Side-chain swaps in a minibinder against a phage XkdN-like protein

The binder covers a largely hydrophobic surface of the phage XkdN-like protein, formed by its helices and the face of a β-sheet, together with the sheet's exposed edge. The starting design, a 71-residue minibinder, lays two helices against this surface and pairs a strand with the edge.

Target: MVKVTIENDKNKNEITGEFFMGLMLTKEEKTKDSTTYKACAIGTGNTCVQDLPNNVAKWIVSTFGTVYKTKLGYVAAMAELAKRIDNAVNQAIKESACAITDEIMEELKGEKE

Starting design: MKKRNKILIALFLVIFALAIAIPLDAADGGGGDDDEPEDLVRQLARQLARFLENPDDDDDQIWIEFEIKRR

The predicted pose of the binder on its target:
Amino acid sequence: MVKVTIENDKNKNEITGEFFMGLMLTKEEKTKDSTTYKACAIGTGNTCVQDLPNNVAKWIVSTFGTVYKTKLGYVAAMAELAKRIDNAVNQAIKESACAITDEIMEELKGEKE
Amino acid sequence: MKKRNKILIALFLVIFALAIAIPLDAADGGGGDDDEPEDLVRQLARQLARFLENPDDDDDQIWIEFEIKRR
């Protein structure tokens, strides 16, 4: 059971549920040439392999459909997202798998004939 | 179970962060040579890799900190 309280200067709202996922922009730095956002993504609670992917996908489709004014822009954004997801996941798998797999492969080679 | 749940949450937090960053970038669909996405991808990949290597240590709460840079 997850309880989320959102409070600003004069308002306080509280909601209870099984799972919470959110994103907070915590700081913004502007220069003439660039803007940097510091951010934090937070997740807590119980979810399952069917619910979380479906809900995130629905959110992405709805948000991109609202933000992008042309079909070309929407399709380009979806393609770019898919590319970034693929790159991030593959890189993370390689880094973690190299460390874990090297350990396992050493064990297996030591046992195999 | 708990380890799988943490990894699942971490994965979709990374996807969520990547998805949020794209609208923040996009003034239009064709403008840029946005080399900065590689930095964000690298940051989030490192965070996800740490969860894959050692998913156990945190409570039921997952924090992923990152930066989004635009030009």
């Amino acid at each position: 059971m997850v309880k989320v309280t959102i409070e600003n200067d004069k308002n306080k709202n509280e909601i209870t549920g099984e799972f919470f996922m959110g994103l907070m922009l915590t700081k913004e730095e502007k220069t003439k040439d660039s803007t940097t956002y510091k951010a934090c993504a937070i997740g807590t609670g119980n979810t399952c392999v069917q619910d979380l992917p479906n809900n995130v996908a629905k959110w992405i489709v709805s948000t991109f459909g609202t933000v992008y004014k042309t079909k070309l822009g929407y399709v380009a954004a979806m393609a770019e997202l898919a590319k970034r997801i693929d790159n991030a996941v593959n890189q993370a798998i390689k880094e973690s798998a190299c460390a874990i797999t090297d350990e396992i492969m050493e064990e297996l080679k030591g046992e195999k004939e | 179970m708990k380890k799988r749940n943490k990894i699942l949450i971490a994965l979709f937090l990374v996807i969520f962060a990547l998805a949020i960053a794209i609208p923040l970038d996009a003034a239009d669909g064709g403008g840029g040579d946005d080399d900065e996405p590689e930095d964000l991808v690298r940051q989030l990949a490192r965070q996800l890799a740490r969860f894959l290597e050692n998913p156990d240590d945190d409570d039921d709460q997952i924090w992923i900190e990152f930066e989004i840079k635009r030009r």

All structures and effects described here come from computation, and none from experiment. Each variant is compared with the template, the best design up to that point. Swaps are always in the binder, and target residues are identified as such.

1. Asn5Arg, Phe16His and Leu18Ile together are predicted to be strongly deleterious. All lie in the first helix of the template, where Asn5 hydrogen-bonds to the backbone of target Gly45, Phe16 packs against target Met21, Gly22, Leu23 and Trp59, and Leu18 meets target Arg84 and Ile85. The variant cannot be placed reliably on the target, so its contacts are unknown and no single swap can be blamed.

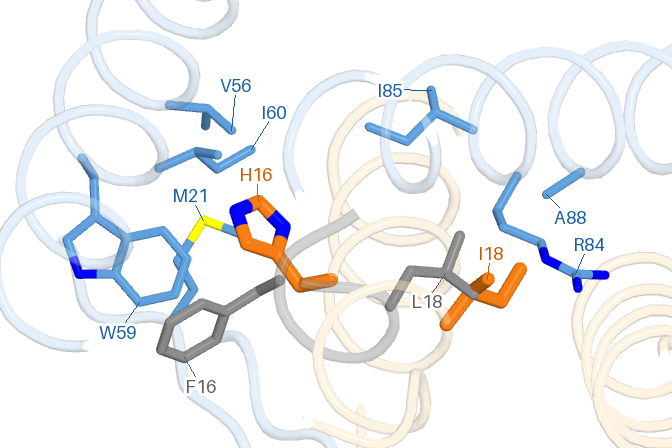
Phe16His and Leu18Ile near target Met21, Trp59, Arg84 and Ile85, with old side chains in gray, new ones in orange and target residues in blue. Dashes in these pictures mark polar contacts in a single prediction; the text follows the consensus of the predictions, so the two can differ.

2. With Ala49Gly, Asp60Leu and Phe66Arg, predicted affinity falls sharply, and the binding mode becomes uncertain. In the template, Ala49 of the second helix rests on target Ala92, Asp60 in the loop makes a backbone hydrogen bond to target Thr44, and Phe66 of the strand covers target Leu23 and Ala39. Arginine would bring a charge to that nonpolar patch and glycine could loosen the helix; either may contribute.

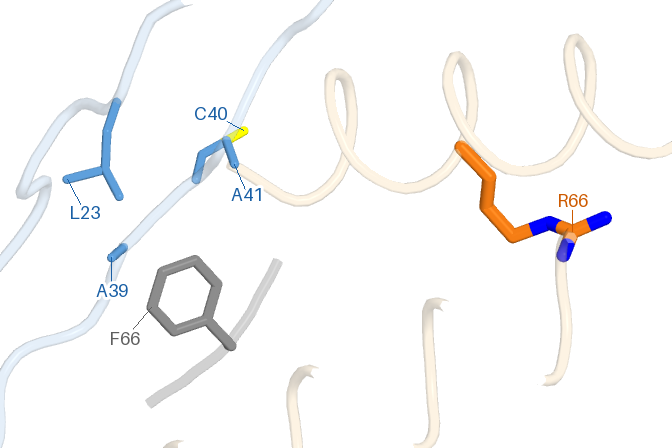
Phe66Arg, laid onto the template's pose, with target Leu23, Ala39, Cys40 and Ala41.

3. Combining Ala19Arg, Ala49Leu and Ile68Met causes a large drop in predicted affinity. No dependable complex emerges. Ala19 normally faces target Ile60 and Leu81, Ala49 faces target Ala92, and Ile68 both pairs with and packs against target Tyr37. The alanine sites probably leave little room for long side chains, and the hydrophobic surroundings of position 19 seem particularly unsuited to arginine.

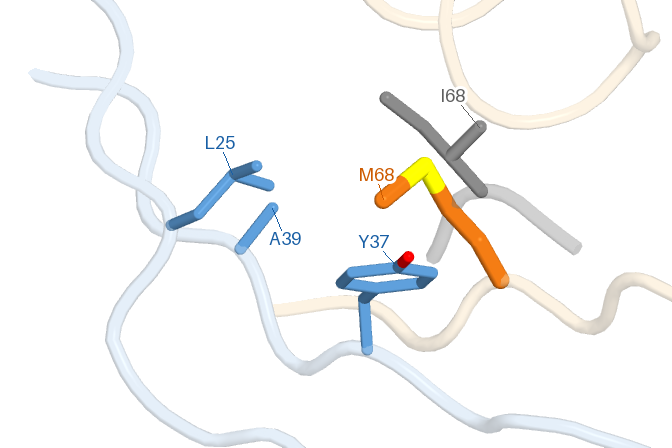
Ile68Met with target Leu25, Tyr37 and Ala39.

4. Phe16Gln, Glu36Asp and Ile62Val are predicted to be beneficial, and this variant becomes the template. Gln16 stays against target Trp59 and reaches target Val56, giving up the ring's contacts with target Met21, Gly22 and Leu23. Neighbouring Ala19 also gains contact with target Trp59. Val62 keeps the backbone pairing with target Gly43, while position 36 has no persistent contact before or after. A slimmer residue at 16 may let the helix settle differently, but the contacts do not clearly explain the gain.

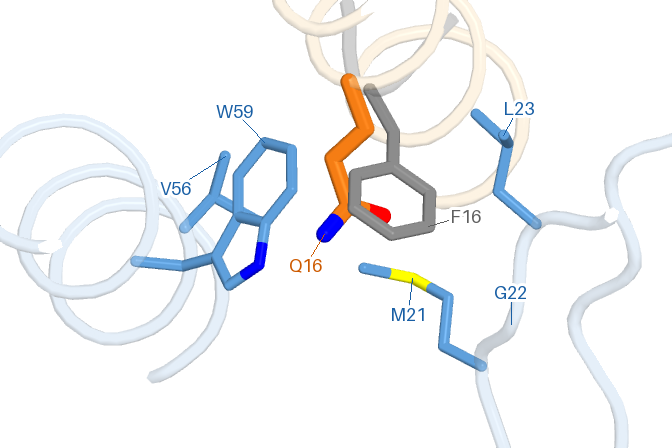
Phe16Gln with target Met21, Gly22, Leu23, Val56 and Trp59.

5. Predicted affinity falls steeply for Leu13Arg, Leu18Val and Ala49Gly. The variant finds no well-defined position on the target. Leu13 in the template sits on target Met21, Ala41 and Ile42, a nonpolar part of the sheet that offers arginine no counter-charge. Valine at 18 would have less reach toward target Arg84 and Ile85, and glycine at 49 removes the methyl group facing target Ala92. Their separate costs are unknown.

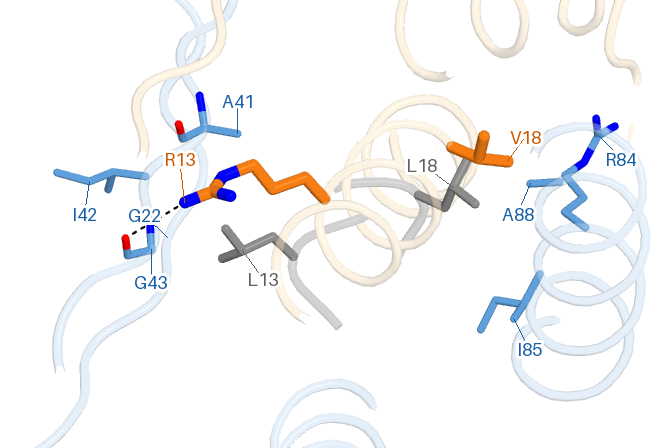
Leu13Arg and Leu18Val with target Ala41, Ile42, Gly43, Arg84 and Ile85.

6. Pro23Leu with Asp28Glu raises predicted affinity, and both swaps are carried forward. Pro23 touches target Phe64 and Val67; leucine keeps these contacts and extends to target Trp59 and Thr63. It also restores a backbone NH to the first helix, which may steady it. Asp28 has no lasting partner, whereas glutamate, one methylene longer, hydrogen-bonds to target Tyr37. Either swap could account for the improvement.

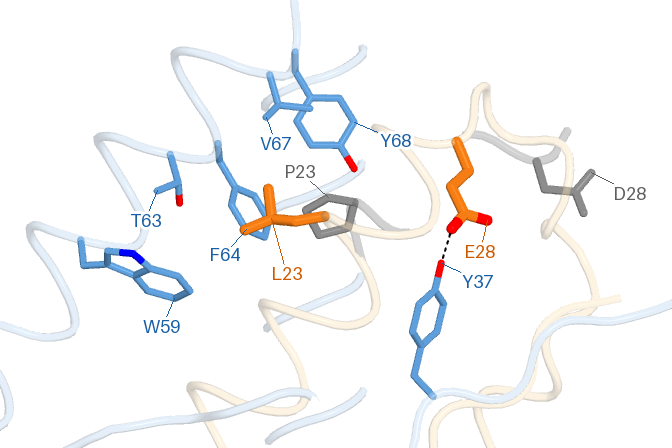
Pro23Leu and Asp28Glu with target Tyr37, Trp59, Thr63, Phe64 and Val67.

7. Asn5Met, Pro37Lys and Val41Glu bring a rise in predicted affinity and join the template. Asn5 only grazes target Thr47, while methionine packs against target Thr47 and Cys48. In the second helix, Lys37 replaces a proline that makes little contact and forms a salt bridge with target Glu80, although it lies near the like charge of target Arg84. Glu41 gives up valine's contact with target Ala88 but adds a salt bridge to target Arg84 and a hydrogen bond to target Asn87. Polar side chains appear to suit this charged rim, though the methionine may share the credit.

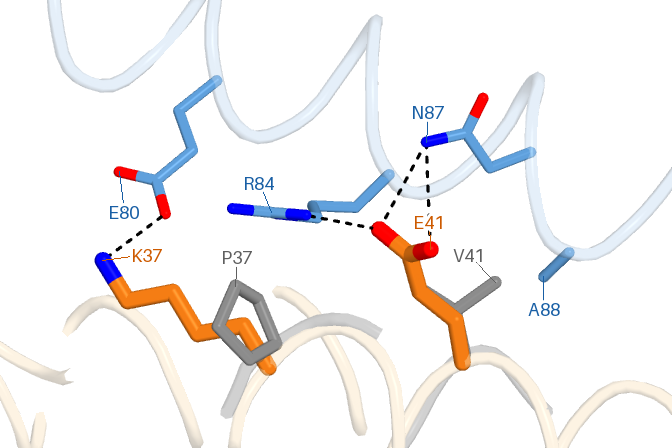
Val41Glu and Pro37Lys with target Glu80, Arg84, Asn87 and Ala88.

8. Ala26Tyr and Glu41Asn are predicted to be neutral as a pair and are not retained. Tyrosine adds target Val67 to alanine's contact with target Tyr68. Asn41 hydrogen-bonds to target Arg84, including its backbone, in place of the salt bridge, and the bridge from binder Asp34 to that arginine also disappears. Either hydrogen bonds suffice here or the added packing offsets a loss.

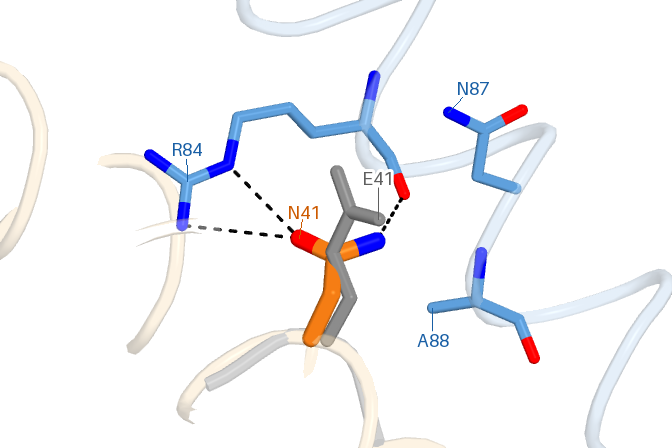
Glu41Asn with target Arg84, Asn87 and Ala88.

9. Predicted affinity falls with Leu13Phe, Glu28Gln and Asp34Glu. Phe13 keeps leucine's contacts and adds target Gly43, but binder Met5, Leu8 and Ile9 lose packing against target Cys48, Val49 and Gly43, respectively, suggesting that the ring displaces the start of the helix. Gln28 loses both the hydrogen bond and the packing that glutamate makes with target Tyr37. Glu34 preserves the salt bridge to target Arg84, making it the least likely cause.

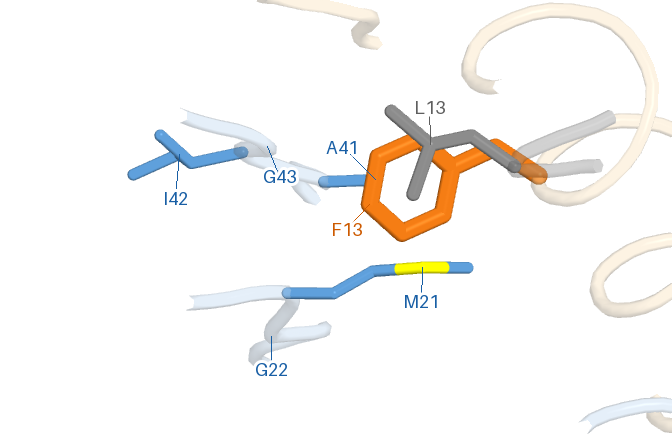
Leu13Phe with target Met21, Gly22, Ala41, Ile42 and Gly43.

10. Leu11Tyr and Gln16Met leave predicted affinity essentially unchanged, so the template stands. Leu11 scarcely reaches target Val89, whereas tyrosine packs against target Ile85 and Val89 without evident benefit. Met16 touches target Met21, Leu23 and Trp59, just as Gln16 does in the current template. The glutamine's amide therefore seems dispensable.

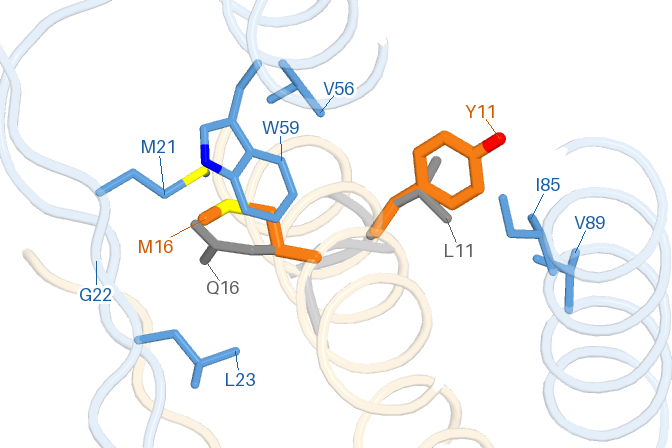
Gln16Met and Leu11Tyr with target Met21, Leu23, Trp59, Ile85 and Val89.

11. The set Asp34Gly, Glu53Pro and Arg70Gln is predicted to be deleterious. Gly34 exchanges a salt bridge with target Arg84 for a backbone hydrogen bond, and Pro53 largely loses glutamate's packing on target Ser96 and Ala99. The salt bridges from binder Lys37 to target Glu80 and from binder Arg46 to target Glu95 vanish too, consistent with glycine and proline disturbing the second helix. Gln70 keeps the backbone pairing with target Thr35 and gains contact with target Tyr37.

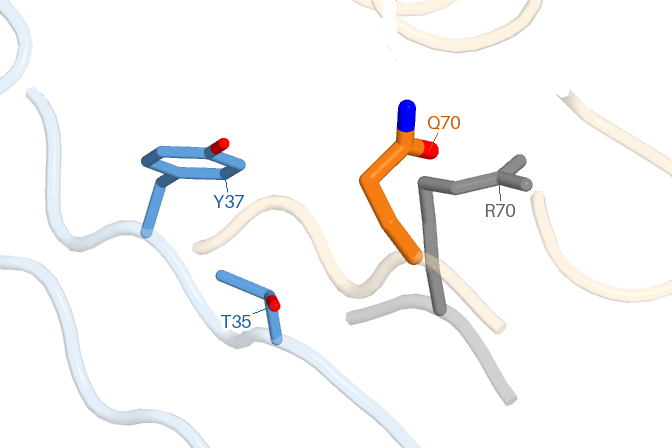
Arg70Gln with target Thr35 and Tyr37.

12. Met5Ile, Leu52Lys and Ile64Tyr greatly lower predicted affinity. All three sites lose packing. Ile5 only brushes target Thr47 and Val49, losing methionine's hold on target Cys48. Lys52 abandons target Ala92 and Ile93 and hardly meets target Ser96, as might be expected for a charged residue at a hydrophobic site. Tyr64 keeps its backbone pairing with target Ala41, but its bulky ring does not reproduce isoleucine's side-chain contact there.

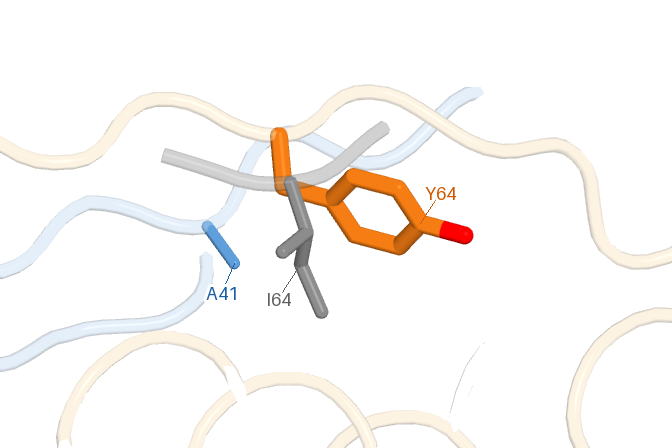
Ile64Tyr with target Ala41.

13. Glu41Gln, Glu65Ala and Glu67Gln have no appreciable effect on predicted affinity and are set aside. Gln41 replaces the salt bridge to target Arg84 with a hydrogen bond and packs along target Arg84, Asn87 and Ala88. On the strand, position 65 remains marginal to the interface, and Gln67 meets target Thr36 and Lys38 as glutamate does. Together with variant 8, this suggests that position 41 needs no formal charge.

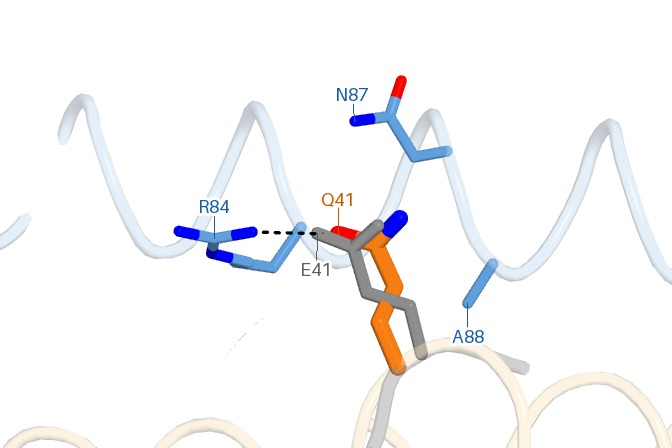
Glu41Gln with target Arg84, Asn87 and Ala88.

14. Predicted affinity holds steady with Leu24Val, Ala26Val and Lys69Met, and the template is kept. The shorter Val24 retains target Tyr37 but loses target Leu25, while Val26 adds target Val67 to the contact with target Tyr68. Position 69 makes only glancing contact as either lysine or methionine. As in variant 8, extra bulk at 26 brings no net gain.

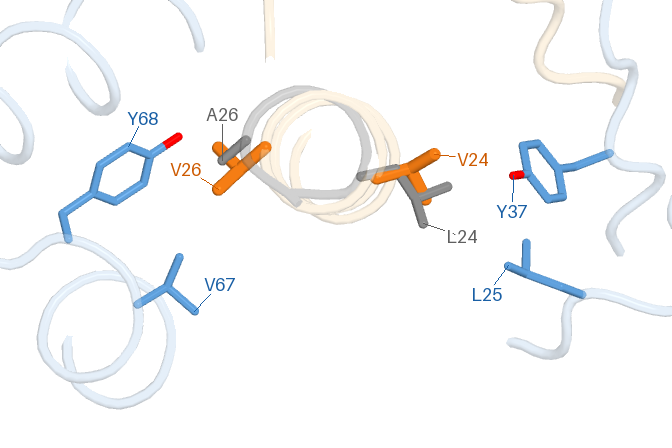
Ala26Val and Leu24Val with target Leu25, Tyr37, Val67 and Tyr68.

15. Ile22Val, Leu23His and Leu48Asp are predicted to be highly deleterious. The complex can no longer be modelled with confidence. In the template, Ile22 packs against target Phe64, Glu80 and Leu81, binder Leu23 against target Phe64 and Val67, and Leu48 against target Val89 and Ala92. Each swap reduces hydrophobicity, and burying aspartate at 48 is plausibly the most costly.

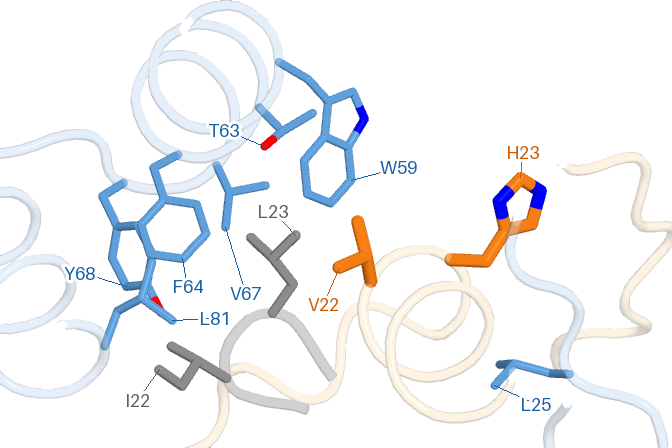
Ile22Val and Leu23His, laid onto the template's pose, with target Trp59, Phe64, Val67 and Leu81.

16. A large fall in predicted affinity accompanies Ala49Phe, Trp63Gln and Phe66Glu. Phe49 contacts target Ser96 instead of target Ala92, and the nearby salt bridge from binder Arg46 to target Glu95 is lost. Gln63 retains target Cys40 but not tryptophan's contact with target Ile42. Glu66 still pairs with the backbone of target Ala39, yet no longer covers that residue or target Leu23. Strand pairing apparently cannot compensate for the lost packing.

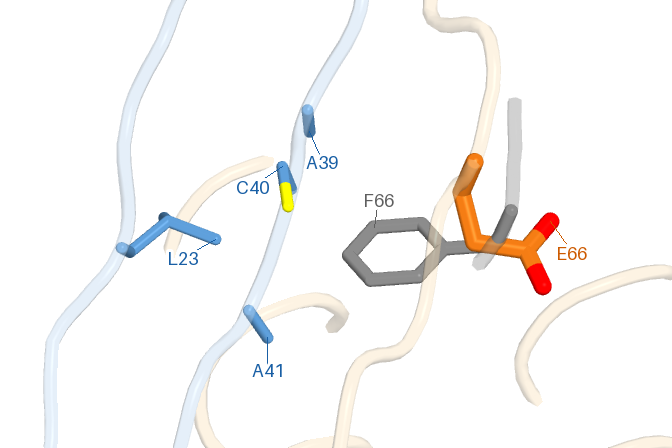
Phe66Glu with target Leu23, Ala39, Cys40 and Ala41.

17. Gln16Leu and Gln61Glu are predicted to be neutral and are not adopted. Leu16 keeps target Leu23 and Trp59 but loses target Met21. In the loop, Glu61 lies against target Ile42 and Thr44 as glutamine does. Position 16 thus seems to accept glutamine, methionine and leucine about equally.

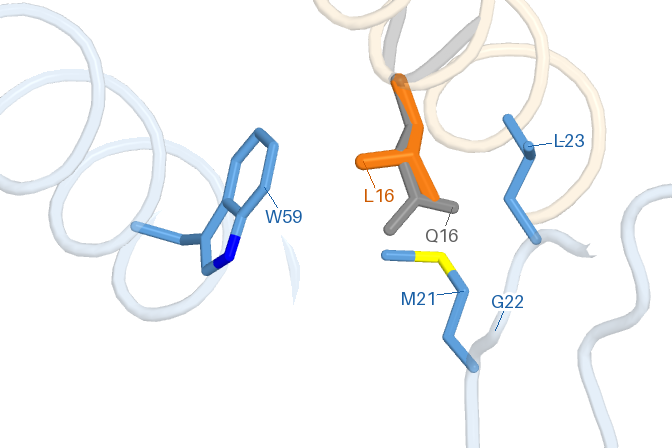
Gln16Leu with target Met21, Gly22, Leu23 and Trp59.

The best design overall is variant 7, which carries Asn5Met, Phe16Gln, Pro23Leu, Asp28Glu, Glu36Asp, Pro37Lys, Val41Glu and Ile62Val. Its predicted affinity is far above that of the starting design, and its interface is modelled with confidence.

Final design: MKKRMKILIALFLVIQALAIAILLDAAEGGGGDDDDKEDLERQLARQLARFLENPDDDDDQVWIEFEIKRR

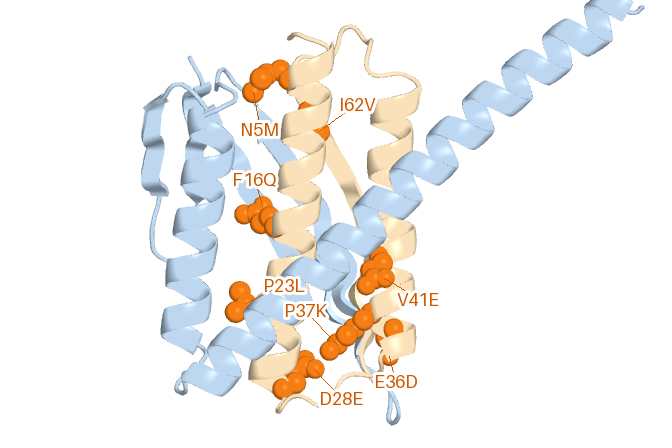
The final complex, with the target in pale blue, the binder in pale orange and side chains that differ from the start as orange spheres.

Because every variant combines swaps, preferences at single positions remain inferences. The predictions favor a hydrophobic first helix, with methionine at 5 against target Thr47 and Cys48, leucine at 13 on the sheet, and isoleucine and leucine at 22 and 23 around target Phe64. Phe12, Ile15 and Ile20 complete this face but are never varied. Position 16, beside target Trp59, suits a medium-sized, non-aromatic side chain, and glutamate at 28 reaches target Tyr37.

In the second helix, the predictions favor polar partners for target Glu80, Arg84 and Asn87: an acid at 34, lysine at 37, and glutamate or an amide at 41. Leucines at 48 and 52 cover the patch around target Ala92. The strand pairs with the sheet edge from target Thr35 to Gly43 and appears to need hydrophobic side chains as well, notably Trp63, Ile64 and Phe66.

The changes to avoid, on these predictions, are charges at the nonpolar positions 13, 19, 48, 52 and 66, and glycine or proline in the second helix. Alanine is best kept at 49, where both smaller and larger replacements occur only in variants with much lower predicted affinity.